# Mutating a minibinder against a FecR domain protein

The target was a FecR protein domain-containing protein from Roseobacteraceae.

Target sequence: MSLKQAIAIVVMTTMPSVVTAQAVGEALDVEQTATITRDGQENALQQGQSINLGDVIRTGSSGQVQLRFRDETKIAIGSSSELVIETILFDSSDTASNFTVNAVQGAFRFFSGNSDKSAYAIRTPNATMGIRGTVFDFTVSP

Starting binder sequence: DDDDKTVTISREKEGDKYTASAELTVNGTKISVTLYADDPDDDDYIYVKVDDVEFRIPINPRNL

Structure prediction before any mutation:
Amino acid sequence: MSLKQAIAIVVMTTMPSVVTAQAVGEALDVEQTATITRDGQENALQQGQSINLGDVIRTGSSGQVQLRFRDETKIAIGSSSELVIETILFDSSDTASNFTVNAVQGAFRFFSGNSDKSAYAIRTPNATMGIRGTVFDFTVSP
Amino acid sequence: DDDDKTVTISREKEGDKYTASAELTVNGTKISVTLYADDPDDDDYIYVKVDDVEFRIPINPRNL
């Protein structure tokens, strides 16, 4: 009986939930209105919430968000903005070999973290920006 | 320059800080970028790729 229960526990841990994709960051600060869309579901973004690949962060006219990623990169998202977390590939601990976000519109401040600056890319509707700096502001107005 | 692309570059010194700014308009989308640096000899820059064209916005005014 107990051995069968142990086997059942192992079966329940066979969730091949690589789709539970490990969090790449978290929301450090949230001023409403701010939403997160994940798997087609839009909900209010909460302070401390884990950020995954594919998440879409949106802010309303009064909203502001600050994100922190595993490599200590921070992104401040201003009001009336939309950011998509596209691709962030961490190799060992705390550095990314590819750090790509899509700034669809709005105002942003980027604070590069511990990854090689060449790993960062910011996509916009019509351009891709690479970074060789520590802190920069940018706006995207479609 | 192409018909859908415009680029304006400016630099400012404010106290002991340097900024390099660029405004781009690409297919109706406006992108403004400001890079901050403490050192005028800083090799920091932003590069922007539009389609297959790349250009650089260095913080060092000698590399404009």

All structures and binding outcomes described here were predicted by computer rather than measured.

## The paired strands and their flanking loops

In step 1, the binder mutations D44Q+V48S came out behind the starting design in the prediction. The binder's D44 had rested against target R132 and G133, and V48, in its fourth strand, against target M129. The variant could not be placed reliably. Serine may have removed useful hydrophobic contact, but either mutation could have been responsible. The starting design remained the template, the best design so far and the basis for the next step.

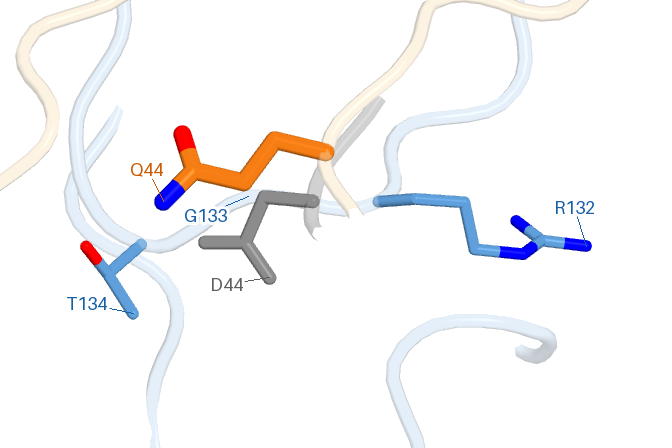
Binder mutation D44Q, with the old side chain in gray, the new one in orange, and target R132, G133 and T134 in blue. Dashes in these pictures mark polar contacts in a single prediction; the discussion ignores those that don't recur across predictions.

Step 2, G28S+T29N+Y36L, weakened the modelled interaction and left the binding geometry uncertain. In the binder's third strand, Y36 had lain against target V135, F136 and D137 and hydrogen-bonded to D137, which a leucine side chain cannot do. Binder T29's hydrogen bond to target N126 may also have suffered.

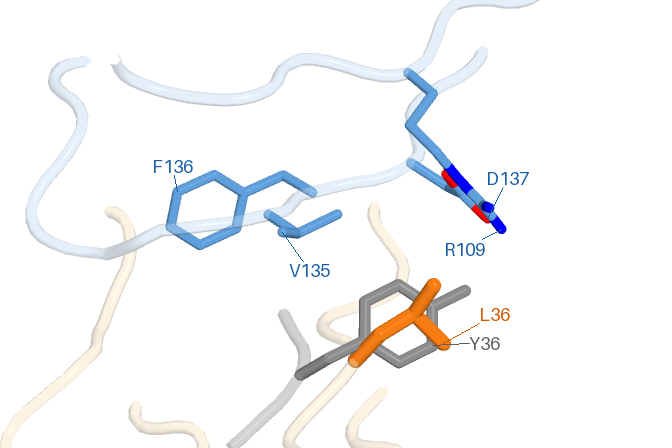
Y36L beside target R109, V135, F136 and D137.

With N27Q+I31M+K49Q, step 3 came out about level in the prediction and was not kept. Binder I31 had contacted target T124 and M129, whereas methionine reached T124, A127 and V140, apparently an even trade. Binder Q49 retained the main-chain hydrogen bond to target T128, a bond that needs no particular side chain.

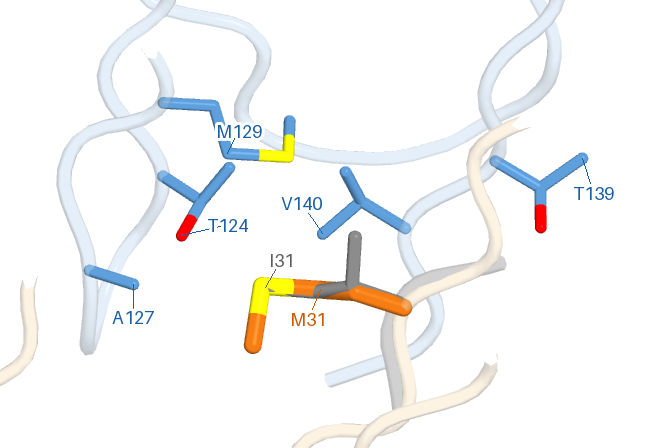
I31M among target T124, A127, M129 and V140.

Step 4 introduced N27L+L35D and fell behind in the prediction, with no dependable placement. Binder N27 had only grazed target N126, but L35 had sat against target F136. A carboxylate beside that aromatic ring was the likelier problem, because taking a charge out of water is costly.

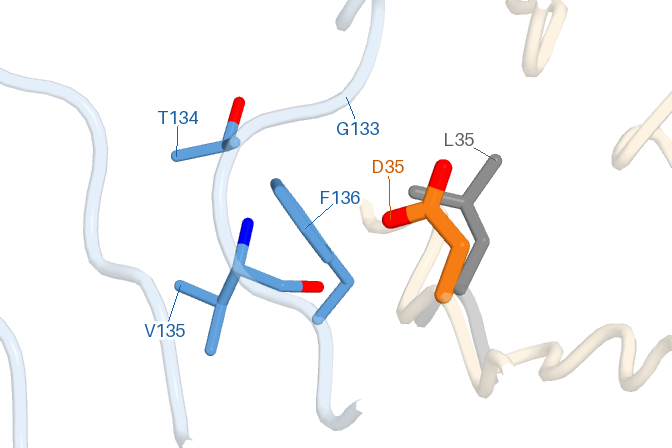
L35D near target G133, V135 and F136.

The modelled interaction got weaker with V33Y+K49S in step 5. Binder V33 had contacted target F138, and K49 had paired with the backbone of target T128. Tyrosine may have been too bulky for valine's place, although no trustworthy structure emerged to show this.

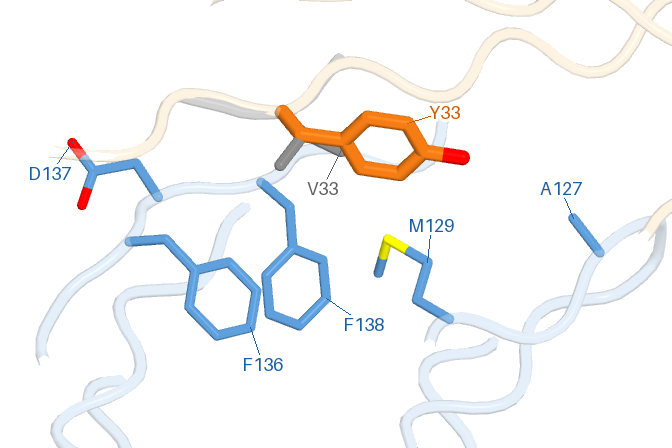
V33Y near target M129, F136 and F138.

Step 6, N27V+T29N+Y36E, came out behind in the prediction, its geometry unresolved. Binder N27 and T29 had both bordered target N126. Farther along, glutamate replaced the binder's Y36 ring and would have brought a negative charge near target D137, a plausible source of repulsion.

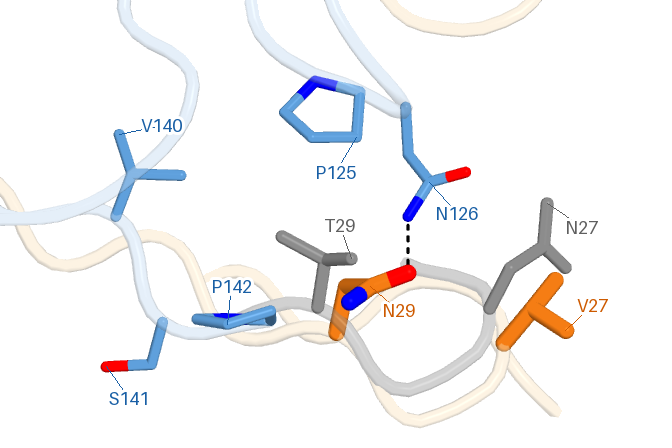
T29N and N27V near target P125, N126 and P142.

## The hydrophobic contacts and the fourth strand

In step 7, L35I+V50N left the modelled interaction essentially unchanged, so the template stayed. Binder residue 35 shifted from target F136 to I131, another nonpolar partner. Binder N50 gained a hydrogen bond to the target's N126 backbone and contact with A127, while binder V48 lost target M129. Gains and losses seemed to cancel.

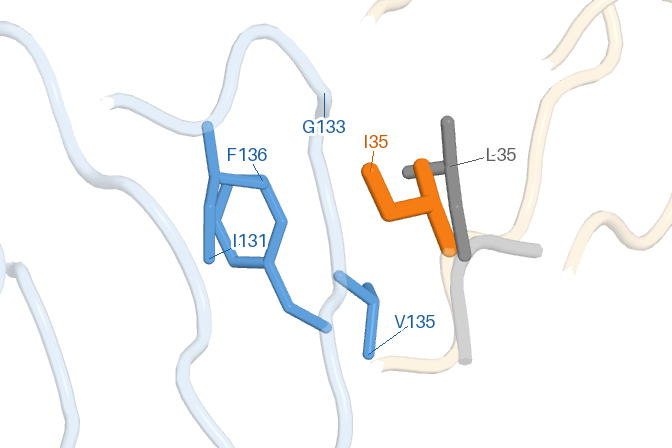
L35I beside target I131 and F136.

Step 8, I31R+I46K, came out far behind in the prediction. Binder I31 had nestled against target T124 and M129, and binder I46 against target F136. No reliable complex was obtained, probably because long, charged side chains suited this largely nonpolar surface poorly.

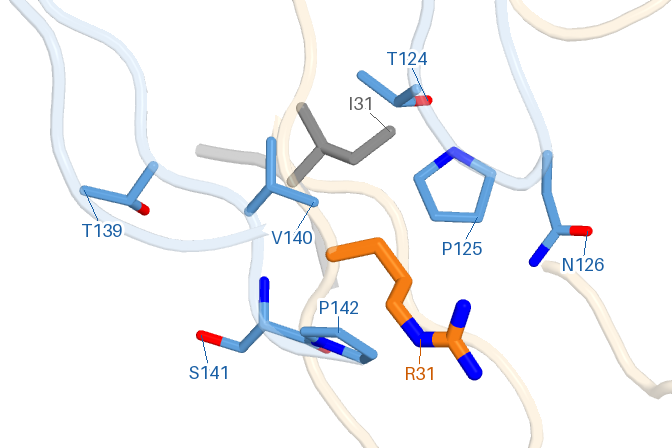
I31R, with the variant overlaid on the template's pose, near target T124, N126 and V140.

D44S+V48S+V50I weakened the modelled interaction in step 9, leaving the new contacts unknown. As in step 1, the binder gave up both the aspartate beside target R132 and the valine against target M129. The repetition suggested that at least one mattered, without showing which.

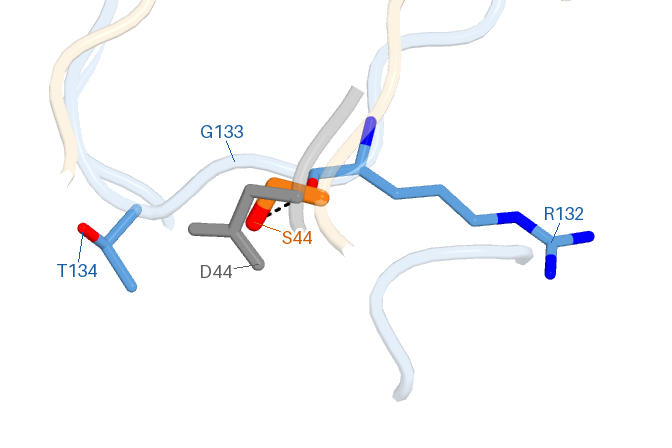
D44S beside target R132, G133 and T134.

Step 10, Y47T+V50G, came out ahead in the prediction and became the template. Like the tyrosine before it, binder T47 lay against target G130 and paired with its backbone. Binder G50, like the valine, only skimmed target N126 and A127. These contacts did not explain the gain.

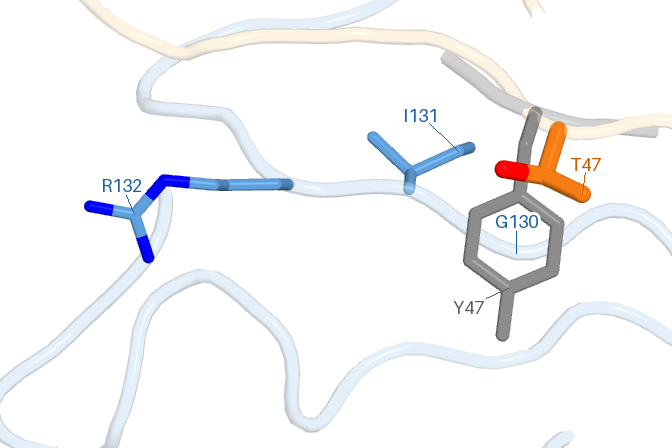
Y47T beside target G130, I131 and R132.

## Side chains along the strand pairings

Step 11 added K30F+V33R+G50L, and the modelled interaction became much weaker, with no credible placement. In the template, binder V33 touched target M129 and F138, an inhospitable setting for arginine's charge. That was a likely cause, although the larger side chains at binder positions 30 and 50 could have contributed.

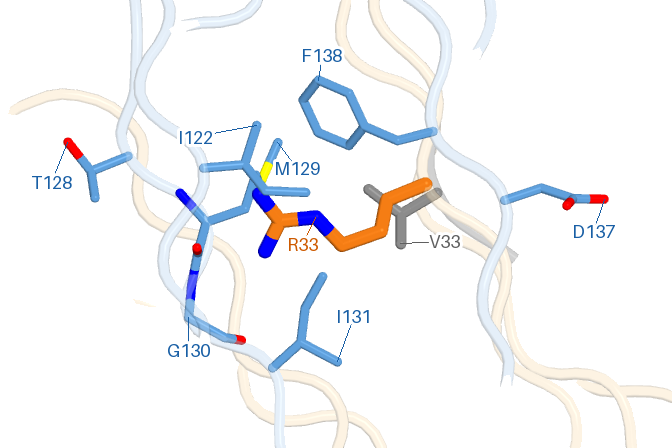
V33R, with the variant overlaid on the template's pose, near target M129, I131 and F138.

T34N+Y36Q put step 12 behind in the prediction. Binder N34 preserved the backbone bond to target D137. Binder Q36, however, only brushed target V135, having lost tyrosine's packing and hydrogen bonds with V135 and D137. This pointed to the ring as a support for that end of the strand.

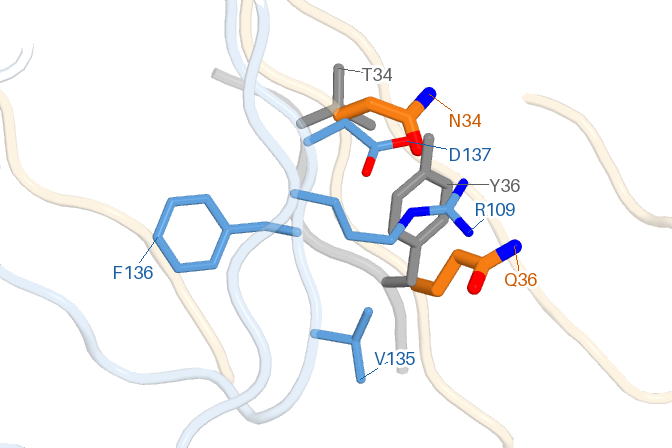
Y36Q and T34N beside target R109, V135, F136 and D137.

In step 13, S32T+Y45K made the modelled interaction far weaker, and the complex was poorly defined. Binder S32 had paired with target T139, while binder Y45 had paired with and leaned on target R132. An aromatic ring can lie favorably against arginine, whereas lysine may have repelled it. The threonine's share was unknown.

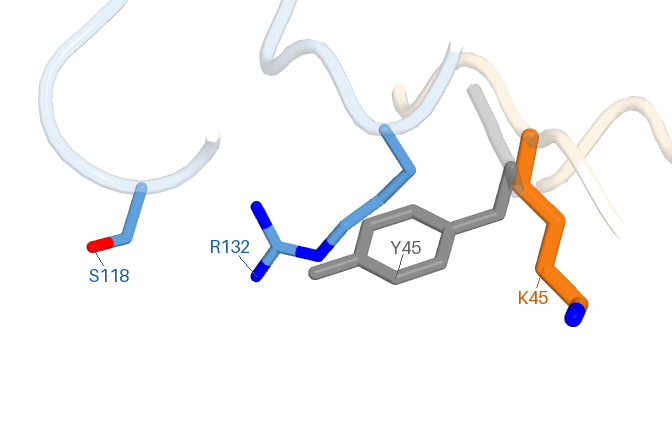
Y45K near target S118 and R132.

Step 14, T29Y+K30M+D44A, trailed the template in the prediction. Binder Y29 spread over target P125, N126, S141 and P142, and M30 kept the backbone bond to target S141. Alanine, though, removed binder D44's salt bridges to target K117 and R132, a loss that may have outweighed any added packing.

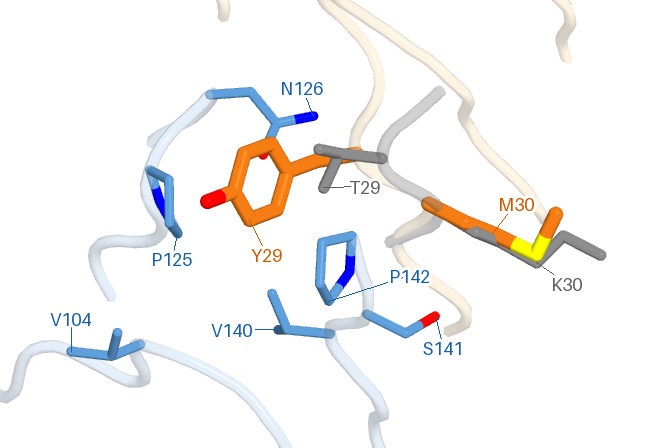
T29Y and K30M near target P125, N126, S141 and P142.

With T29Y+L35K+K49Q in step 15, the modelled interaction got weaker. Binder Y29 again touched more of the target, and Q49 held its backbone bond. Binder K35 still reached target F136, but neighboring Y36 lost its hydrogen bonds to target V135 and D137, suggesting that the charge unsettled the strand pairing.

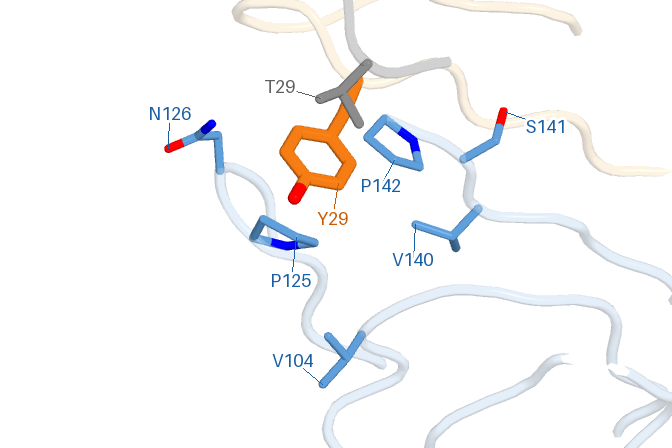
T29Y near target P125, S141 and P142.

## Around target G130 and the neighboring loops

Step 16, A22L+T47Y, roughly tied with the template in the prediction and was set aside. From the binder's second strand, L22 reached target M129, where alanine had made no lasting contact. Restoring binder Y47 left the contacts with target G130 as they were. Unless the mutations offset each other, neither mattered much.

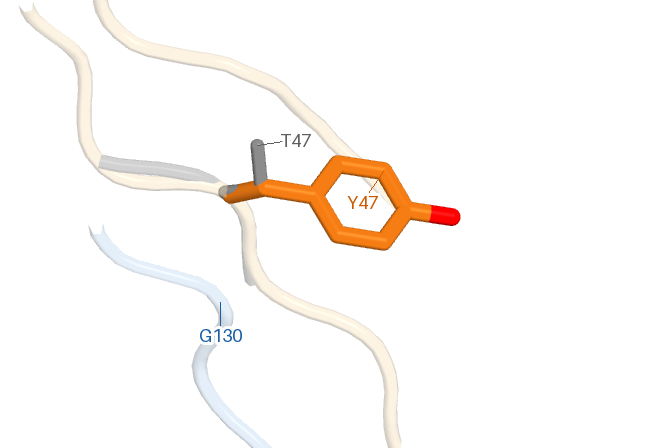
T47Y beside target G130.

I46V+T47D+V53R made the modelled interaction much stronger in step 17, and this variant became the template. Binder I46 had only grazed target G130 in the previous template, whereas V46 settled against target M129 and F136. Binder D47 kept the backbone bond to target G130, and R53 made no persistent target contact. Elsewhere, binder V26, N27 and T29 gained contact around target N126 and A127, while I31 lost target M129 and D44 its salt bridge to target K117. Valine may have seated the strand better, but no mutation was tested alone.

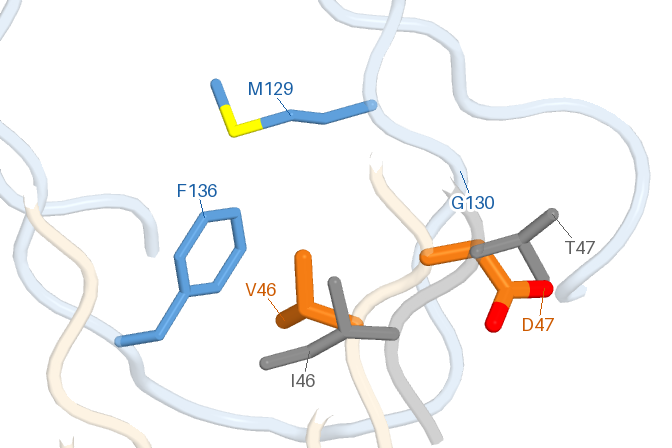
T47D and I46V beside target M129, G130 and F136.

Step 18, T29M+D43Q, fell far behind in the prediction. Binder M29 touched more of the target, including P125 and V140, but lacked threonine's hydrogen bond to target N126. The bonds from binder N27 to target N126 and from binder S32 to target T139 also disappeared, as did residue 43's faint contact with target R132. Extra bulk seemed a poor substitute for those hydrogen bonds.

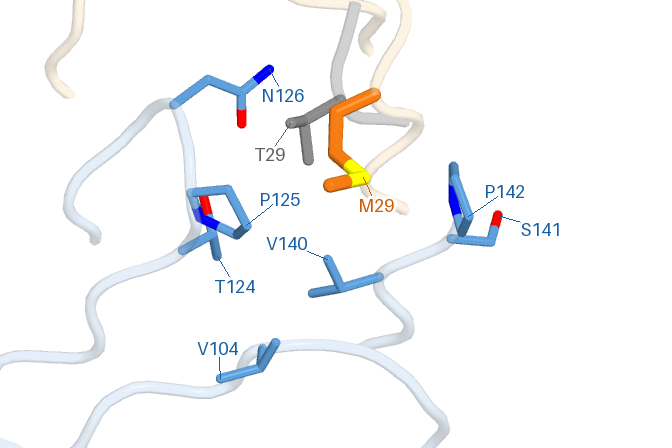
T29M among target P125, N126, V140, S141 and P142.

In step 19, D43N+D47A came out ahead in the prediction and was kept. Binder A47 preserved the backbone bond to target G130, while N43 lost a marginal contact with target R132 and V46 lost target M129. The contacts offered no clear explanation, although removing acidic groups near the interface may have lowered the cost of shedding water.

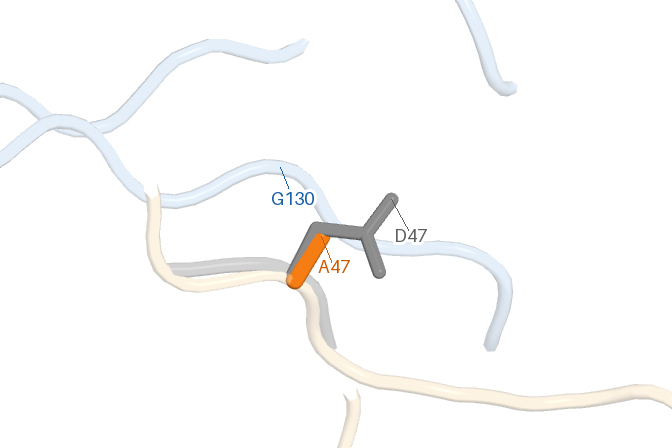
D47A beside target G130.

## The whole interface

The best design was that of step 19. It carried D43N+I46V+Y47A+V50G+V53R relative to the start and came out far ahead of it in the prediction, with a confidently modelled interface.

Final binder sequence: DDDDKTVTISREKEGDKYTASAELTVNGTKISVTLYADDPDDNDYVAVKGDDREFRIPINPRNL

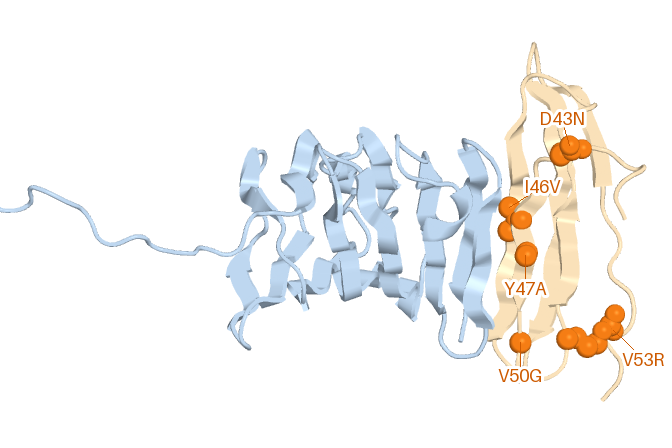
The final complex, with the target in pale blue, the binder in pale orange and the side chains that differ from the start as orange spheres.

The predictions favored a binder that paired its strands with the target's. Binder residues 30, 32, 34 and 36 made backbone bonds to target S141, T139, D137 and V135, while residues 45, 47 and 49 did so with target R132, G130 and T128. Position 47 kept its bond with every side chain tried, and alanine sufficed.

At binder positions 31, 33, 35, 46 and 48, around target T124, M129, F136 and F138, the predictions favored moderately sized aliphatic side chains, with valine at 46 in the best design. They also favored tyrosine at 36 against target V135 and D137, aspartate at 44 and tyrosine at 45 beside target R132, and a small hydrogen-bonding threonine at 29 beside target N126.

The changes to avoid, by these predictions, were charges at the aliphatic positions, serine at 48, bulk at 29 or 33, and replacement of Y36, D44 or Y45. Because every step combined mutations, each of these preferences remained an inference.